The target is an 8-oxo-dGTP diphosphatase from Bacillaceae, with the sequence: MYSQTLCFLMKEDKLLMLNRNRAPGRGLWNGVGGKMEEEEDRTQCVIREVEEETGITIDPSEFIYKGIVEWEVEEKYADGMYIYFVCLPDDFHYPTPLKVDEGILEWKRKSWLLEERNPGVGGMIPYYLPNVLQEPSVIRHKFIVHNEQVTRYEYFKMEEQLYKRDQ

The starting design is an 82-residue minibinder: GFMGLLKKPFEDLTPDERMELVDVAVEMQKKIDAGDPSVNEEFLAQFEALMDYLSDNYEQFFLFFIRNEKFDDVEKLQDLFN

This is the structural model for those sequences.
């Protein structure tokens, strides 16, 4: 069972990214998302978090489930998140930079976000984001983290039957 | 009080001081949420300073608690920033 959702909203060649003003990930660019509330399912969570953080209300049918990112820290702690993707119309009007309660929202070029060893993003995003953007299959991404560094990364296509039931 | 601890870098805090800072933040948050009469401008300024310190050192607190299997403290820390 995973504790949070994360959503990447794309328009043309850019993703709407949030530079968080508080930990975890303070000062890093990430998708929009957060922790699931009690009795909330992952679909309810992603819709709520996108609206709360951006003010954008998106029809539930526009969210594309992309799978799971899970991580183990120091061989003693494990957590994970559900990943979603939304493709917005090319003429979608959402001016940035925009200050919000959680930080600063800004359209960031995909090419910049995918640069090797980009210090503006967390250590896991460069591994899994290419699949979010390009891979039609639902993917389980597995990370091993030691001393704040990714030491192992694996990914697997998920059976369609399993993730459709979770919706 | 705890304000003197915020002048130390994380590595200079003892284990007990690290747990204390998180416990104090949790108790202050509870008072704010409850509308406690002790919550004034000075109280809120101290809370913000404490939260800034915890945020600046979040990964160090997180790893310290995980490595020492203080999972209740991991949860407290995460809840403060949720």

The site spans strands and loops. The target's Ala23 and Pro24 sit between Arg22 and Arg26 in one loop, a second stretch offers Val73, Glu74, Lys76 and Tyr77, and another loop carries Asn147 and Glu148. The binder meets them mainly with its third and fourth helices. All structures and binding effects here are computed, and however plausible, they have not been measured.

We begin with the swap Tyr58Lys in the binder's third helix, where the tyrosine rests against the target's Ala23 and Pro24. Predicted affinity stands far below that of the starting design, and no reliable complex emerges. An aromatic ring probably suits this small nonpolar patch better than a flexible cation placed near two arginines.

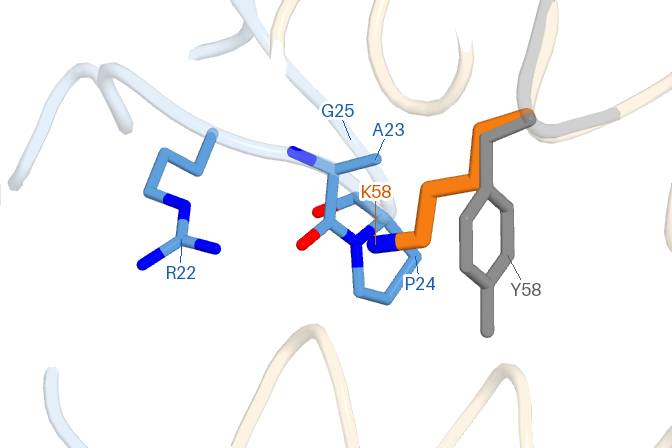
Tyr58Lys is overlaid on the earlier pose beside Arg22, Ala23, Pro24 and Gly25, with the old side chain gray, the new one orange and target residues blue. These views use one predicted model apiece and draw its polar contacts as dashes; some don't hold up in repeat predictions, and the text doesn't count them.

Next comes Arg67Glu, on the same helix. The arginine lies against the target's Glu74, forms a salt bridge with it and hydrogen-bonds to Asn147, with a backbone hydrogen bond to Lys76 as well. In the prediction, the swap seems to hurt binding badly. The binder finds no dependable placement, presumably because attraction to Glu74 becomes repulsion.

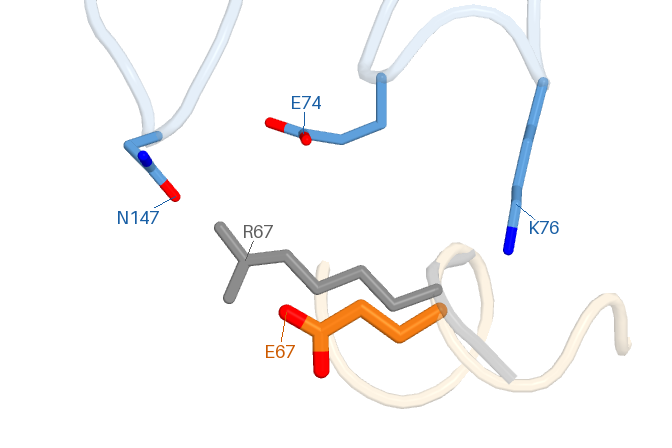
Arg67Glu is shown with the target's Glu74, Lys76 and Asn147.

Glu42Asp shortens a third-helix residue that has no lasting contact with the target. As a result, predicted affinity is neither gained nor lost. The aspartate also stays out of contact and keeps the charge, so the swap is left behind.

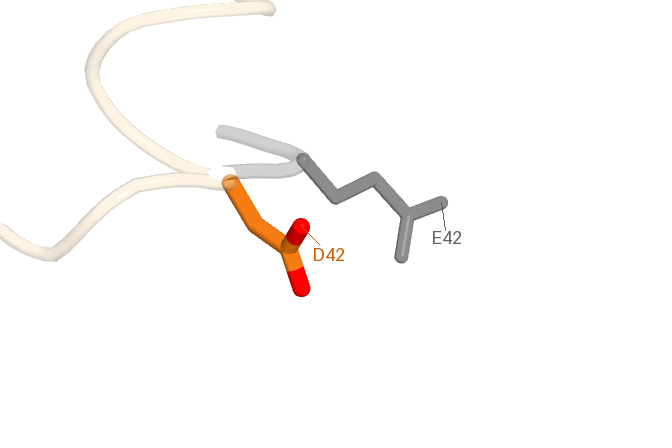
Glu42Asp is shown, with no target residue near enough to draw.

Met51Leu replaces a third-helix methionine that only grazes the target's Arg22. Modelled binding remains comparable. Leucine grazes the same residue, suggesting that either nonpolar side chain serves at this edge, and methionine stays.

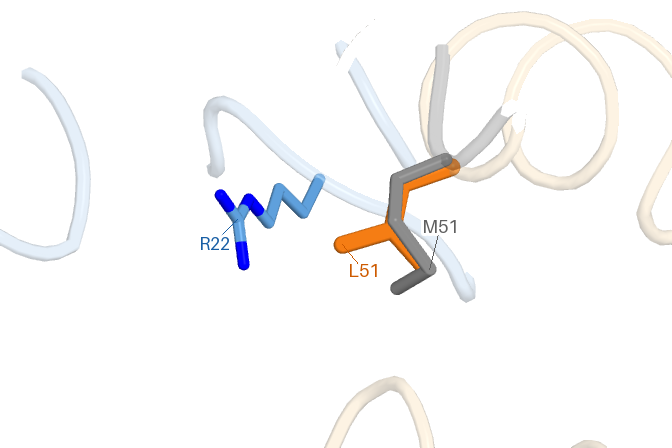
Met51Leu is shown beside the target's Arg22.

Three swaps are now made together: Glu59Gln, Leu80Glu and Phe81Met. Glu59 lies against the target's like-charged Glu148. In the fourth helix, Leu80 has no regular partner on the target, while Phe81 covers its Arg22 and Ala23. The predicted outcome is a steep decline, with no convincing bound arrangement. Losing the ring at 81 could be responsible, but these swaps cannot be judged separately.

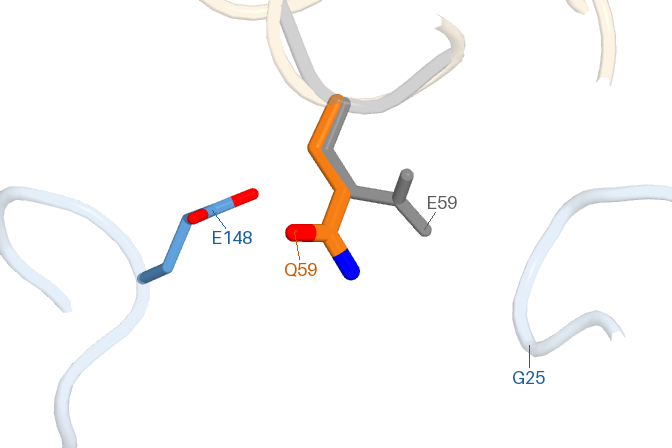
Glu59Gln is overlaid on the earlier pose near the target's Gly25 and Glu148.

Gln78Lys alters a fourth-helix residue that hydrogen-bonds to the target's Tyr77. Predicted affinity stands above that of the starting design. Lysine keeps the hydrogen bond and adds a salt bridge to the target's Asp79, while the binder's Glu75 gains a hydrogen bond to Tyr77. Adding a charge pair without giving up the old contact is the likely benefit, and this becomes the best design so far.

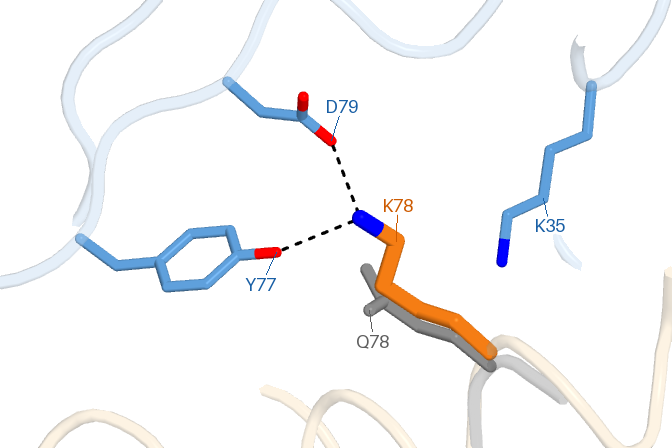
Gln78Lys is shown with the target's Lys35, Tyr77 and Asp79.

With Lys78 in place, Arg67Glu is tried again, removing the arginine that engages the target's Glu74 and Asn147. The swap seems to hurt modelled binding severely. This time there is a pose to inspect: the backbone hydrogen bond to Lys76 survives, but Glu67 faces the like charge of Glu74 and the Asn147 bond is gone. The binder's Glu59 and Leu63 also lose their packing against the target's Glu148 and Glu74, respectively, so the repulsion appears to loosen neighbouring contacts.

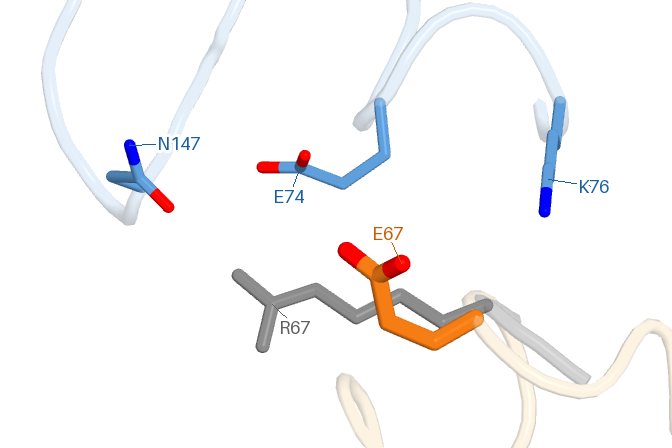
Arg67Glu is shown among the target's Glu74, Lys76 and Asn147.

Another design combines Asp52Lys, Glu59Tyr and Arg67Tyr, all in the third helix. Asp52 brushes the target's Arg22, Glu59 rests on its Glu148, and Arg67 pairs with its Glu74. As a result, much predicted affinity is lost, and the complex cannot be modelled with confidence. Removing Arg67 is a natural suspect, though a lysine near the target's arginines or a bulky ring at 59 may contribute.

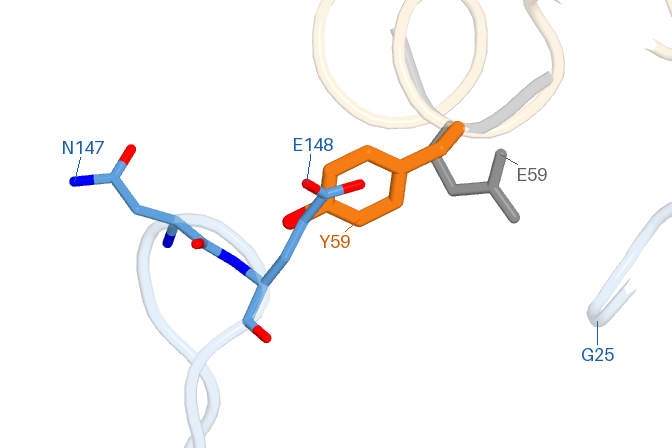
Glu59Tyr is overlaid on the earlier pose near the target's Gly25, Asn147 and Glu148.

Phe62Tyr, Val74Asn and Phe81Tyr change three nonpolar binder residues. Phe62 meets the target's Val73 and Tyr77, Val74 also meets Tyr77, and Phe81 lies over Arg22 and Ala23. Computed binding deteriorates sharply, leaving no trustworthy pose. Each swap puts a polar group into a packing contact, where shedding water may be costly, but none can be singled out.

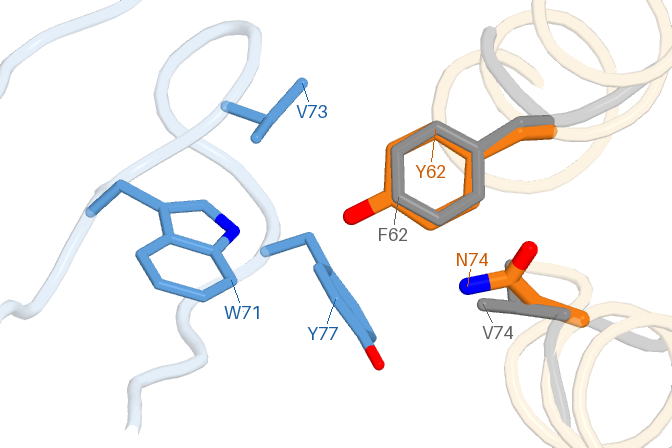
Phe62Tyr and Val74Asn are overlaid on the earlier pose with the target's Trp71, Val73 and Tyr77.

A change is made at the binder's C-terminus, Asn82Ile, where the asparagine touches the target's Lys35. The predicted outcome is an improvement. Isoleucine keeps that contact and also reaches the target's Gln4, Pro24 and Gly34, while the binder's Ser55 now leans on Arg22. The branched nonpolar side chain probably fills this corner more completely. Ile82 joins Lys78 in the best design so far.

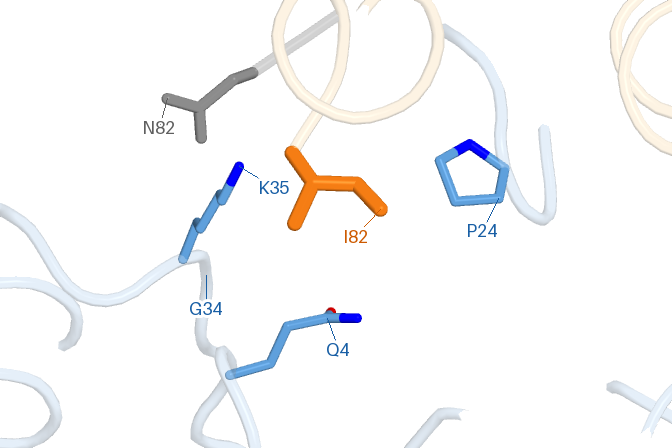
Asn82Ile is shown with the target's Gln4, Pro24, Gly34 and Lys35.

Lys70Glu reverses a charge in the loop between the third and fourth helices, at a residue with no persistent target contact. Predicted affinity stands level with that of the best design so far. Glutamate finds no partner either, which may be why the sign matters so little, and lysine is retained.

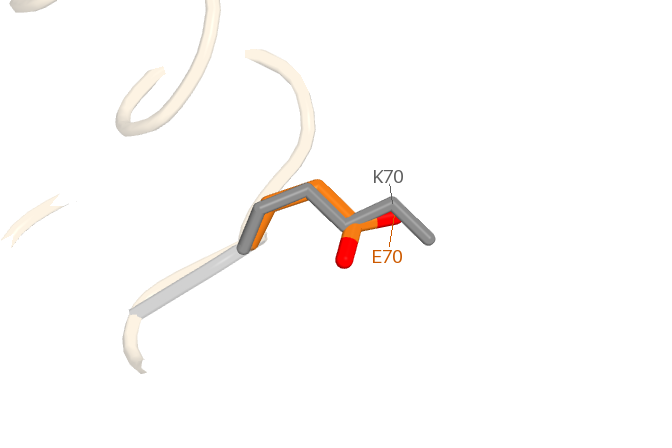
Lys70Glu is shown, with no target residue close enough to appear.

Ile66Asn replaces a third-helix residue nestled against the target's Val73, Glu74 and Tyr77. By prediction, it seems to hurt binding greatly, and no credible docked structure results. An amide is probably a poor substitute for hydrocarbon against the valine and the tyrosine ring.

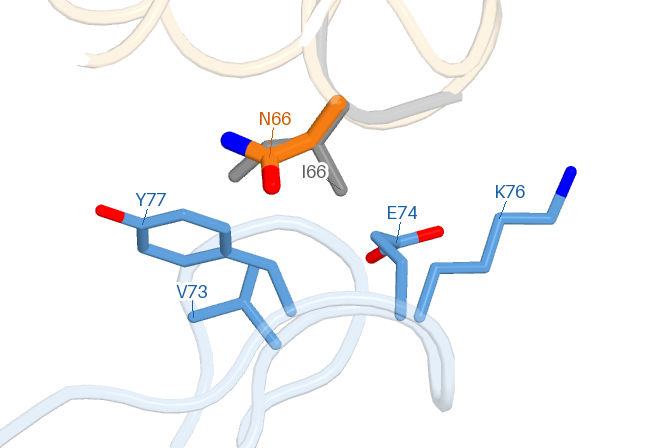
Ile66Asn is overlaid on the earlier pose with the target's Val73, Glu74, Lys76 and Tyr77.

Asp12Asn, Glu59Asp and Phe62Met arrive together. Asp12 sits in a loop without steady target contact, Glu59 rests on the target's Glu148, and Phe62 lies against its Val73 and Tyr77. As a result, predicted affinity is gained, and all three are carried forward. Neither Asn12 nor Met62 holds a steady contact, and Asp59 is close to the like-charged Glu148. Elsewhere, the binder's Asp52 gains a salt bridge to the target's Arg26, while Ile82 loses touch with Gly34. The new bridge may help, but the contacts do not readily explain the gain, and no single swap can take the credit.

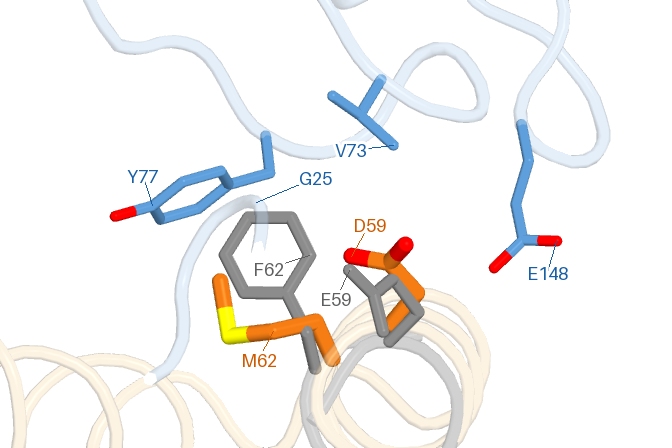
Glu59Asp and Phe62Met are shown with the target's Gly25, Val73, Tyr77 and Glu148.

Glu69Trp changes a loop residue that lies along the target's Lys76 and forms a salt bridge with it. Modelled binding deteriorates heavily, and the binder's position becomes uncertain. Tryptophan removes the lysine's countercharge and may also be too bulky for the loop.

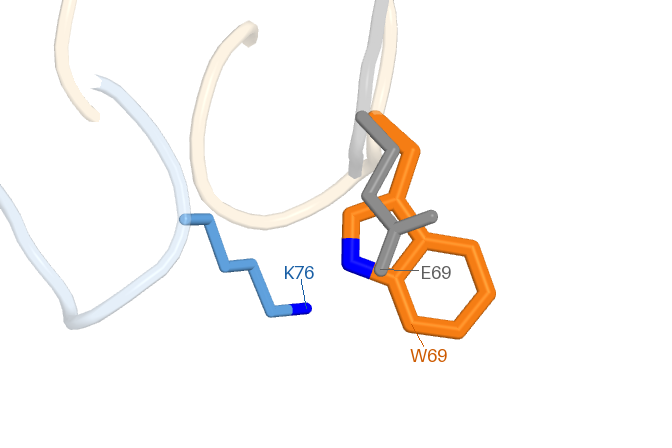
Glu69Trp is overlaid on the earlier pose beside the target's Lys76.

The swap Asp72Glu lengthens a fourth-helix residue that does not consistently touch the target. The predicted outcome is essentially no change. Glutamate has the same charge and likewise makes no lasting contact, so it is not adopted.

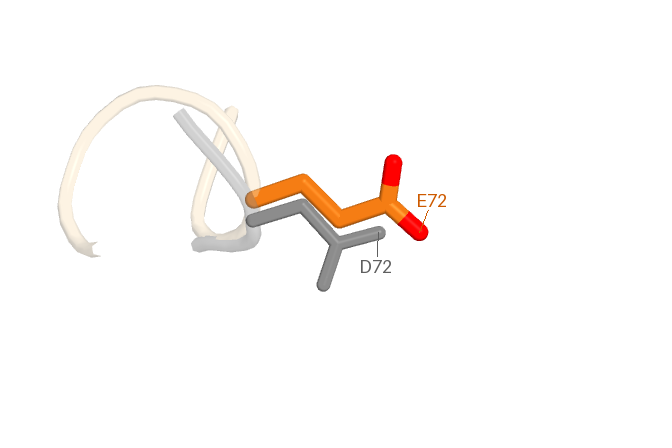
Asp72Glu is shown, with no target residue within drawing range.

The best design overall carries Asp12Asn, Glu59Asp, Phe62Met, Gln78Lys and Asn82Ile. It has a confidently modelled interface and is predicted to bind far better than the start. Its sequence is: GFMGLLKKPFENLTPDERMELVDVAVEMQKKIDAGDPSVNEEFLAQFEALMDYLSDNYDQFMLFFIRNEKFDDVEKLKDLFI

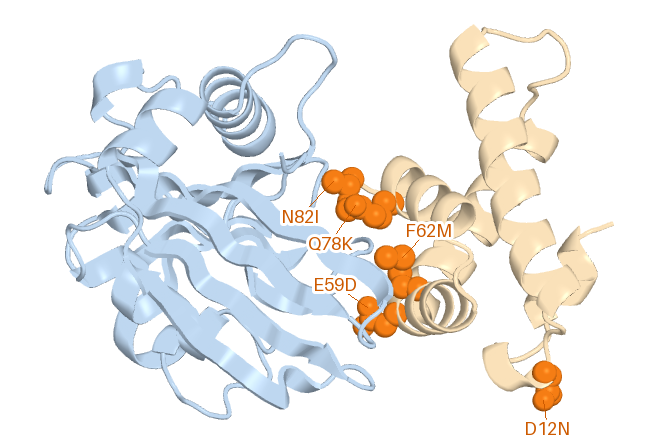
The whole final complex is shown with the target pale blue, the binder pale orange and side chains that differ from the start as orange spheres.

For this target, the predictions favor nonpolar packing bordered by matched charges. The binder does best with an aromatic residue at 58 over the target's Ala23 and Pro24, and branched hydrophobic residues at 66, against Val73 and Tyr77, and at 82, between Pro24 and Lys35. Its Val74 and Phe81 extend the packing, though neither was tested alone, while the ring at 62 is dispensable in at least one combination.

The favored charges are Arg67 for the target's Glu74, Lys78 for its Asp79, and Glu69 for its Lys76. In the final model, the binder's Glu48, Asp52 and Asp56 also pair with the target's Arg22 and Arg26, and the binder's Asp79 with Lys35. The predictions argue against lysine at 58, a polar residue at 66, an acid at 67, and trading the acid at 69 for a bulky ring. They show little to gain from the swaps tried at 42, 51, 70 and 72.